Q: The target is Caldanaerobius cell fate regulator YlbF: MVNVHDAAYALASAIENCEEYKRLVEAKKKIEANPKNKEMLQDFHQKQLNYQTKQMMGEKADEELKQLQNLYRVLSMNMDLNEYLQAEYSFSTLVADVYKIIGDVLEKVRM

The starting nanobody, numbered sequentially, is: DVQLVESGGGLVQPGGSLRLSCAASGRPFGLALMGWFRQAPGKEREFVVAIDSGGLTNDAVSLEGRFTISRDNAKNTVYLQINSLRPEDTAVYYCASLEALPFGRIVSREPLVYWGQGTLVTVSS

Co-folded model of the target and the binder:
Amino acid sequence: MVNVHDAAYALASAIENCEEYKRLVEAKKKIEANPKNKEMLQDFHQKQLNYQTKQMMGEKADEELKQLQNLYRVLSMNMDLNEYLQAEYSFSTLVADVYKIIGDVLEKVRM
Amino acid sequence: DVQLVESGGGLVQPGGSLRLSCAASGRPFGLALMGWFRQAPGKEREFVVAIDSGGLTNDAVSLEGRFTISRDNAKNTVYLQINSLRPEDTAVYYCASLEALPFGRIVSREPLVYWGQGTLVTVSS
């Protein structure tokens, strides 16, 4: 017999102990320990937020996208920042997979 | 598959305050970029404020900081606090959700956008 709440807590524990999560946590620690890298990442996330806000509005944002692409290349040349970007991508993929598994079940009973 | 329901709109007097709520259901709320937009009669929808999963915000400069967004991921809810209300703030306020993708994926494909039905805020003249 399966207790759904126990399974959910077990899933949360599995996520906290998986390699993708650990990689991201460690990458964040290295970024936060370096004020210049922390500022660069914060600036990148702010610019990403600005761009995504325009995407929500349906506005063209070609200049913002070019700026983000250029900044992404610059960040990727730094060992710690690149590791963060890779870890973020990897963890995001894992989370999306988990949500898909759960979501497929929920869709079966959705009214 | 994300459903967004706004509430908290109504009639208020100039100088007043109002708190709007946006309850989200479906997938996935905790990682999504959330935003508030508004549309006054006869005008195009305009950006008000957005908040990402980590709490970073972006405000429309023209609104002079009178609009504050916050989120409660445990309740799957986003809030808009509106202060010092003016008649020109009269509009239907919409909650929106943008699929969270790391930047590498953003350049590969467009994230999905979901919109609520809106809640009307009327500021009496």
């Amino acid at each position: 017999m399966v207790n759904v709440h126990d399974a959910a807590y077990a899933l949360a524990s599995a996520i906290e102990n998986c390699e993708e999560y650990k990689r991201l946590v460690e990458a964040k620690k290295k970024i936060e320990a370096n004020p210049k890298n922390k500022e660069m990442l914060q600036d990148f996330h702010q610019k990403q937020l600005n761009y995504q806000t325009k995407q929500m509005m349906g506005e063209k944002a070609d200049e913002e996208l070019k700026q983000l692409q250029n900044l992404y290349r610059v960040l990727s040349m730094n060992m710690d920042l690149n590791e963060y970007l890779q870890a973020e991508y990897s963890f995001s993929t894992l989370v999306a997979d988990v949500y898909k598994i759960i979501g497929d079940v929920l869709e079966k009973v959705r009214m | 598959d994300v459903q967004l329901v706004e509430s908290g709109g109504g009639l208020v007097q100039p100088g007043g305050s109002l708190r709007l709520s946006c309850a989200a259901s479906g997938r996935p709320f905790g990682l999504a970029l959330m935003g508030w937009f508004r549309q006054a009669p006869g005008k195009e929808r305009e950006f008000v404020v957005a908040i990402d999963s980590g709490g970073l915000t972006n405000d429309a400069v023209s609104l002079e900081g009178r609009f504050t967004i916050s989120r409660d991921n445990a309740k799957n809810t986003v809030y808009l606090q509106i202060n010092s209300l003016r008649p020109e703030d009269t509009a239907v306020y919409y909650c929106a959700s943008l699929e969270a993708l790391p930047f590498g994926r953003i350049v590969s494909r467009e994230p999905l956008v979901y919109w609520g039905q809106g809640t009307l805020v009327t500021v009496s003249s």

A: All structures here, and all judgments of whether binding rises, falls or holds, are computed rather than measured.

Q: Binder L98, in CDR3, rests against target Q52 and M56. Would L98K make the binder better?

A: Probably, yes, and it becomes the baseline. Lysine keeps both contacts, reaches target Q55 and hydrogen-bonds to Q52. Its carbon stem likely stands in for leucine while its amine suits the glutamines.

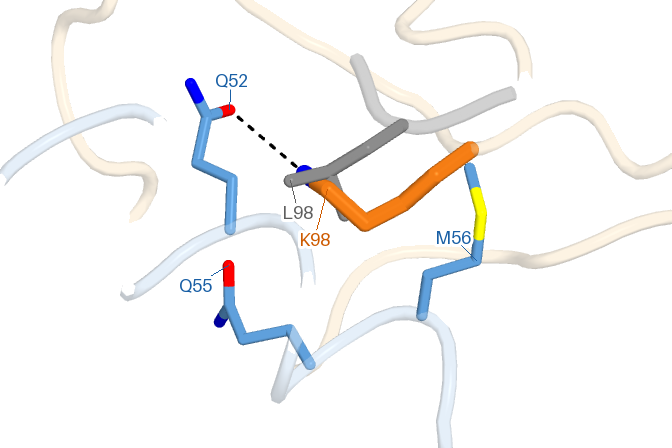
L98K beside target Q52, Q55 and M56, with the old side chain gray, the new orange and target residues blue. Dashes in these pictures mark polar contacts in a single prediction; the description keeps to bonds found in a majority of the models.

Q: CDR3's G104 makes a backbone hydrogen bond to target Q48. Is G104L expected to be affinity-enhancing or affinity-reducing?

A: Expected to be sharply reducing. Leucine meets target Y72 and Y89, but the Q48 bond goes, as does K98's bond to Q52. The loop may need glycine's flexibility.

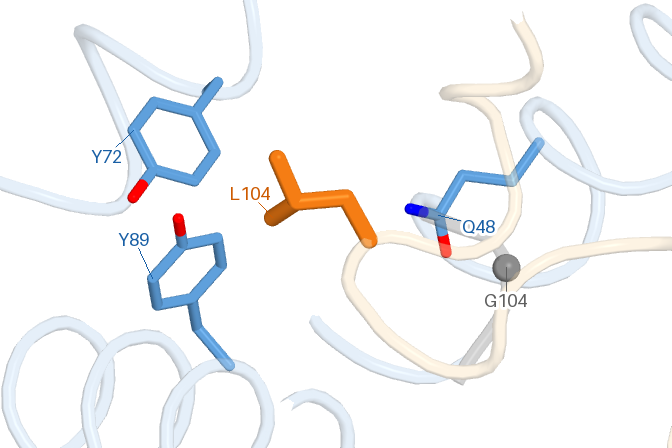
G104L with target Q48, Y72 and Y89, the old binder overlaid on the new pose.

Q: In CDR1, G26 grazes target L106 and R110, while L33 contacts L49, Q52 and M56. What's the binding verdict on G26S+L33V?

A: Favorable: stronger predicted binding, making this the baseline. Serine lies against R110, and valine keeps L49 and Q52. Binder R27 gains a salt bridge to target D104, though K98's bond to Q52 goes. CDR1 may sit better, but neither change can be credited alone.

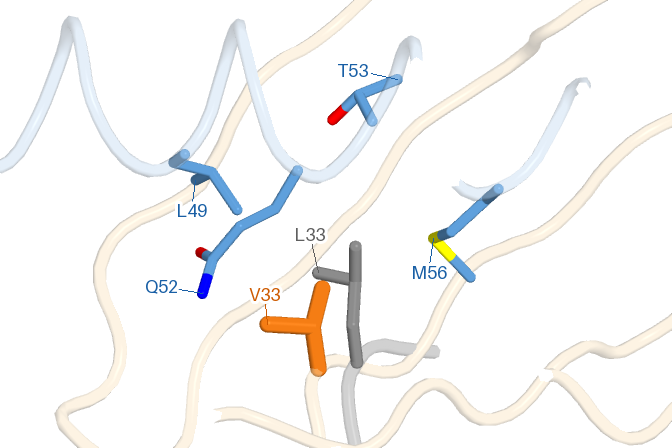
L33V with target L49, Q52, T53 and M56.

Q: CDR1's G35 only brushes target M56. Sort G35D into one of three bins: stronger binder, weaker binder, or no change.

A: A much weaker binder, by prediction. No reliable pose emerges, so its contacts are unknown. A charge may be hard to accommodate in this confined spot.

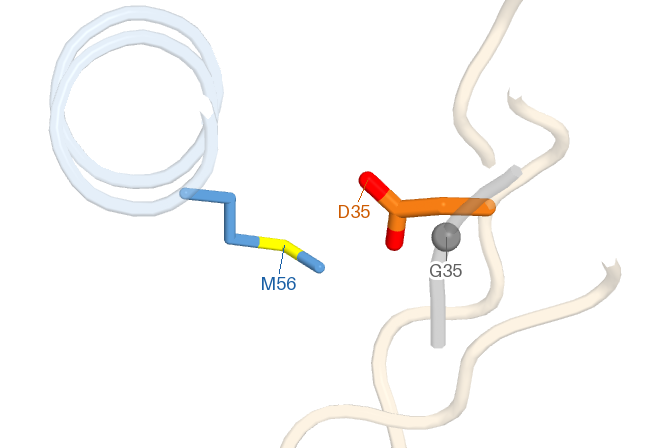
G35D near target M56.

Q: CDR1's R27 touches target G103 and forms salt bridges with D104 and E107. True or false: R27L makes the binder a weaker binder of the target.

A: True, it is predicted to weaken. Leucine finds target Y99 and I102, but those nonpolar contacts apparently cannot replace pairing with two acids.

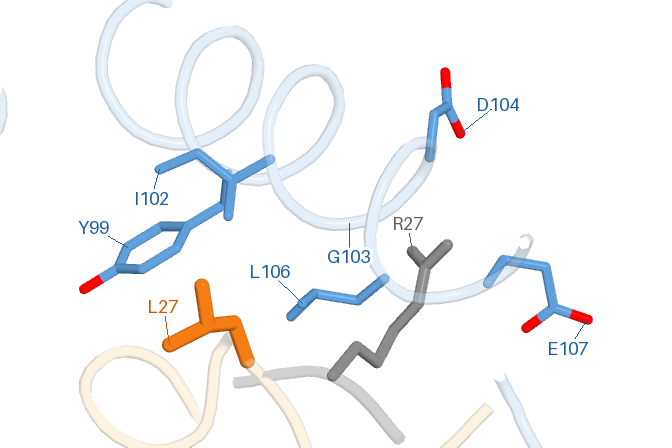
R27L with target Y99, I102, G103, D104, L106 and E107.

Q: CDR1's L31 sits against target S92, V95 and A96, and G35 is near target M56. What's L31Q+G35L likely to do to binding?

A: Likely diminish it greatly. Glutamine hydrogen-bonds to S92 but gives up the nonpolar contacts. The new leucine touches M56, while binder R27 loses its E107 bridge. Lost packing or crowding could each be responsible.

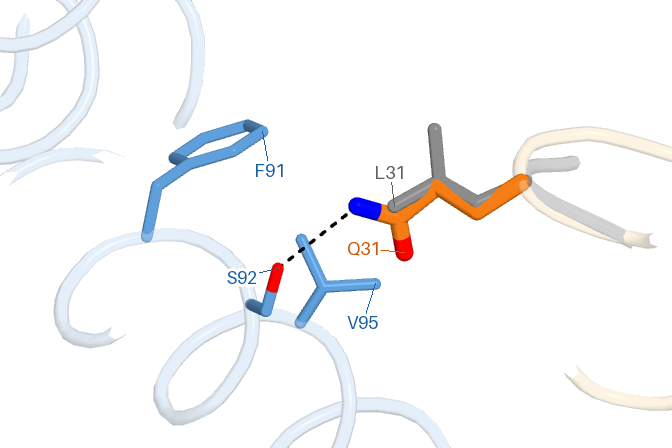
L31Q with target F91, S92 and V95, the old binder overlaid on the new pose.

Q: CDR3's R105 leans on target Y89. Would R105K make the binder better?

A: Probably not; it looks unchanged, so the baseline stays. Lysine also leans on Y89, suggesting either long, positive side chain suits the aromatic ring.

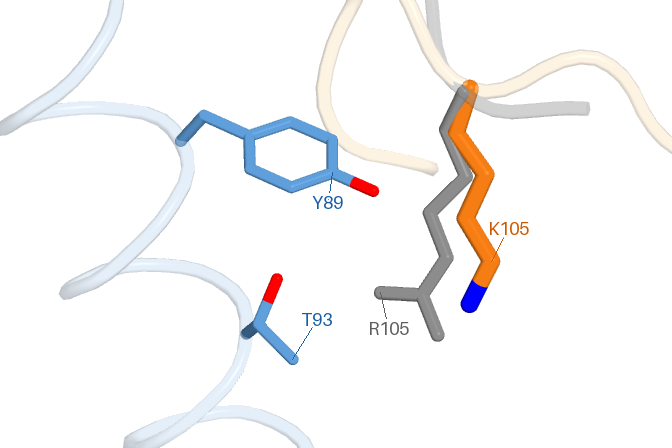
R105K with target Y89 and T93.

Q: Binder S26 contacts target R110, and R105 contacts target Y89. Is S26G+R105E expected to be affinity-enhancing or affinity-reducing?

A: Expected to be reducing. Glycine only grazes target L106, glutamate hardly reaches Y89, and binder R27 loses both salt bridges. Serine may help position CDR1, but the charge reversal could matter too.

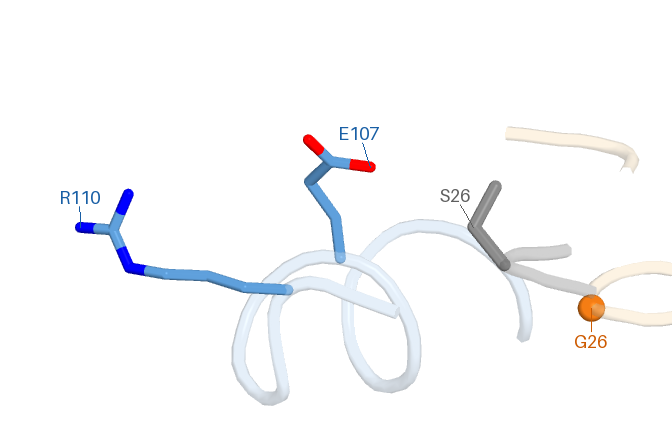
S26G with target E107 and R110.

Q: CDR2's L56 covers target H45, Q46 and L49, while CDR3's S97 skims M56. What's the binding verdict on L56S+S97Q?

A: Unfavorable: far weaker predicted binding. Serine scarcely reaches Q46 and L49, glutamine adds no real contact, and binder R27 loses its D104 bridge. Losing leucine's coverage is a plausible cause, though it isn't isolated.

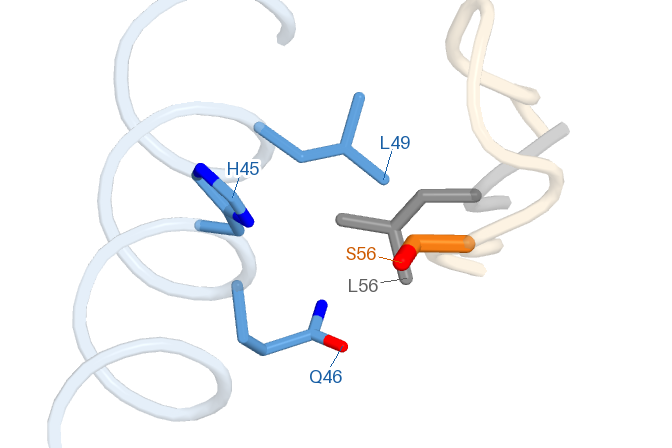
L56S with target H45, Q46 and L49.

Q: CDR3's F103 nestles among target F44, L65, L68, Q69 and Y72. Is F103L a stronger binder, a weaker binder, or no change?

A: A weaker binder, as modelled. Leucine retains only F44 and L68, probably being too small to fill this largely hydrophobic pocket.

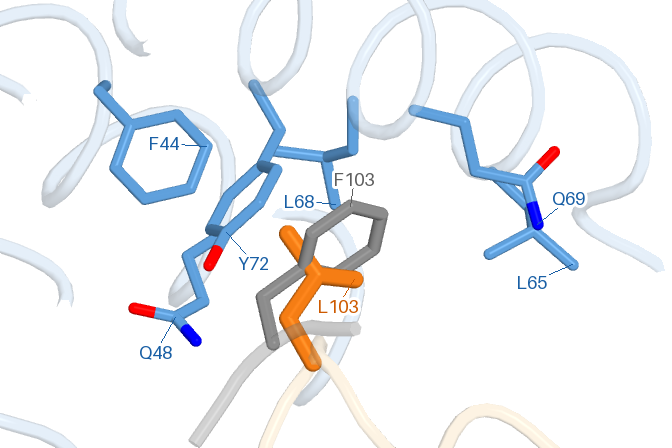
F103L with target F44, Q48, L65, L68, Q69 and Y72.

Q: Binder G35 has only its faint contact with target M56. True or false: G35R weakens binding.

A: True, according to the prediction. Arginine hydrogen-bonds to target T53 and the L49 backbone and touches Q52 and M56. Yet binder L31 loses target S92 and A96, so making room here may displace contacts elsewhere.

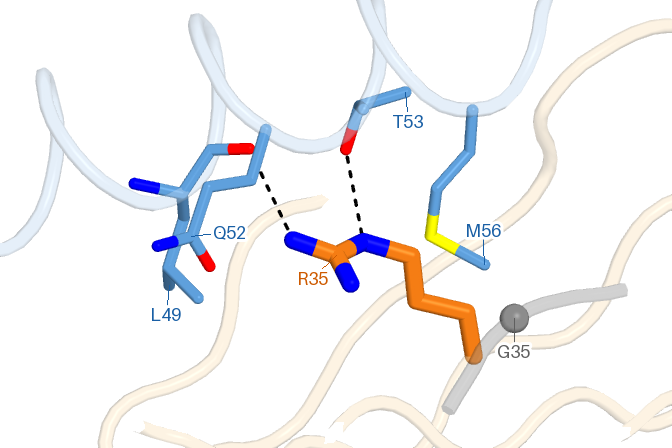
G35R with target L49, Q52, T53 and M56.

Q: The binder's A96, in CDR3, just grazes target M56. What's A96V likely to do to binding?

A: Likely nothing, and it isn't kept. The new valine and binder V33 both contact M56, but extra packing there seems to add little.

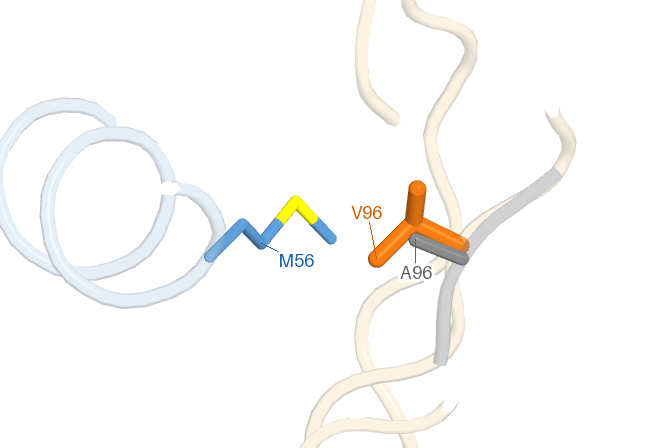
A96V near target M56.

Q: Binder R27 engages target G103, D104 and E107, and L31 engages target S92, V95 and A96. Would R27P+L31V make the binder better?

A: Probably not; it looks much worse. Neither new residue keeps a stable contact, and binder P28 leaves target Y99. Removing the charge, constraining the backbone and shortening a hydrophobic side chain probably combine to loosen CDR1.

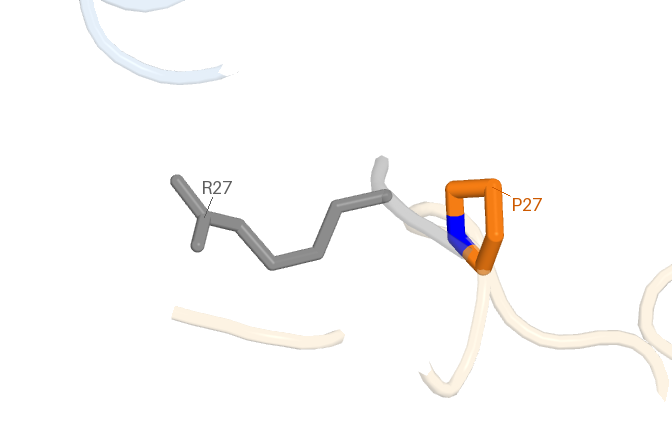
R27P, the old binder overlaid on the new pose, with no target residue close enough to draw.

Q: CDR2's A50 lightly touches target L49 and T53, and F103 occupies the pocket by target F44 and Y72. Is A50I+F103L expected to be affinity-enhancing or affinity-reducing?

A: Expected to be strongly reducing. Isoleucine presses on L49 and T53, binder V33 loses L49 and Q52, and L103 contacts only target Q48. F103L alone costs less, so isoleucine probably adds harm through crowding.

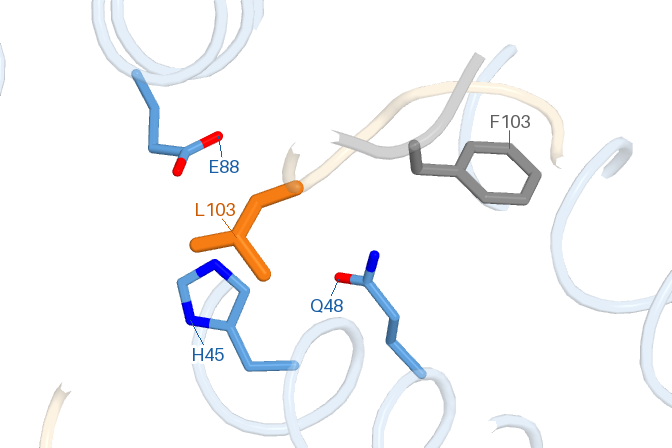
F103L with target H45, Q48 and E88, the old binder overlaid on the new pose.

Q: CDR1's M34 makes only glancing contact with target M56. What's the binding verdict on M34S?

A: Unfavorable: weaker predicted binding. Serine has no lasting target contact, and binder R27 loses both salt bridges. This methionine usually faces a nanobody's core, so it may support CDR1 from within.

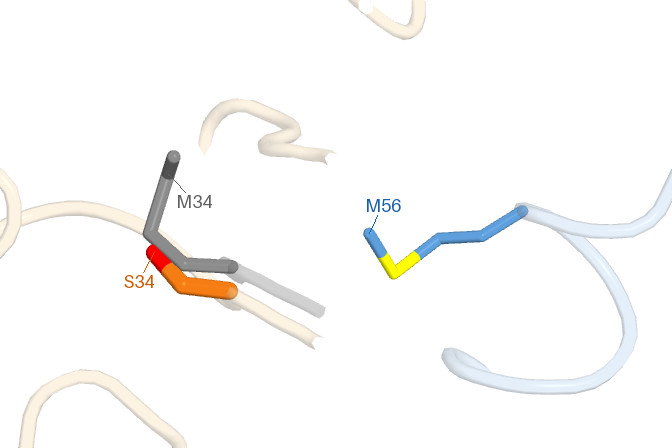
M34S near target M56.

Q: Binder R27 pairs with target D104 and E107, and CDR2's T57 makes a backbone hydrogen bond to target Q46. Is R27K+T57D stronger, weaker or unchanged?

A: Weaker, by prediction. Lysine touches target G103 but forms neither bridge. Aspartate loses the Q46 bond, and binder N58 loses its bond to target T53. Positive charge alone may not replace arginine, though T57D could also explain the drop.

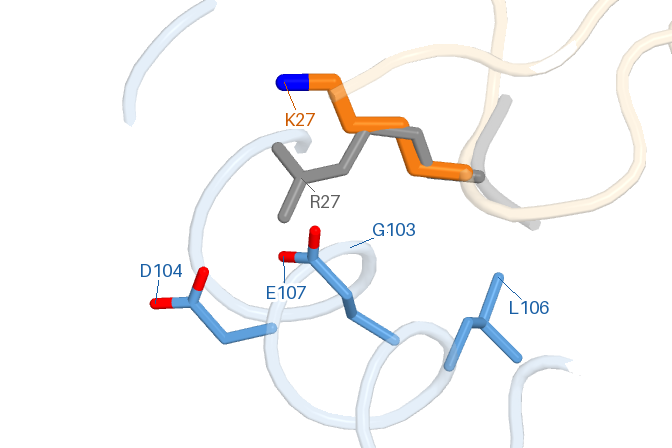
R27K with target G103, D104, L106 and E107.

Q: Which design is best overall?

A: The one carrying G26S+L33V+L98K. It is predicted to bind far better than the start, with moderate confidence in its interface: DVQLVESGGGLVQPGGSLRLSCAASSRPFGLAVMGWFRQAPGKEREFVVAIDSGGLTNDAVSLEGRFTISRDNAKNTVYLQINSLRPEDTAVYYCASKEALPFGRIVSREPLVYWGQGTLVTVSS

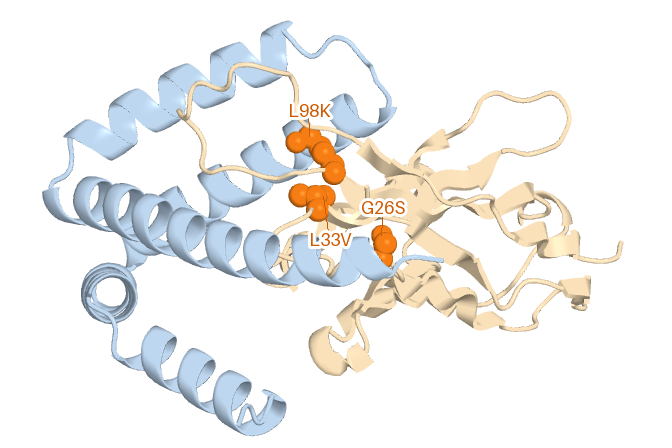
The final complex, with the target pale blue, the binder pale orange and side chains differing from the start as orange spheres.

Q: What does this target want from a binder?

A: The predictions favor an aromatic ring at binder position 103 for the pocket around target F44 and Y72, arginine at 27 for D104 and E107, and lysine at 98 for Q52, Q55 and M56. Serine at 26 and valine at 33 are favored as a pair, and either arginine or lysine serves at 105 against target Y89.

Leucines at 31 and 56 appear to supply useful hydrophobic coverage, though neither is changed alone. Binder P28, F37, F47, N58 and P102 also carry the interface but are never varied.

The predictions favor keeping glycine at 35 and 104, methionine at 34 and probably a small residue at 50. Avoid adding bulk in tight spots merely to gain contacts, since those gains often come with losses elsewhere.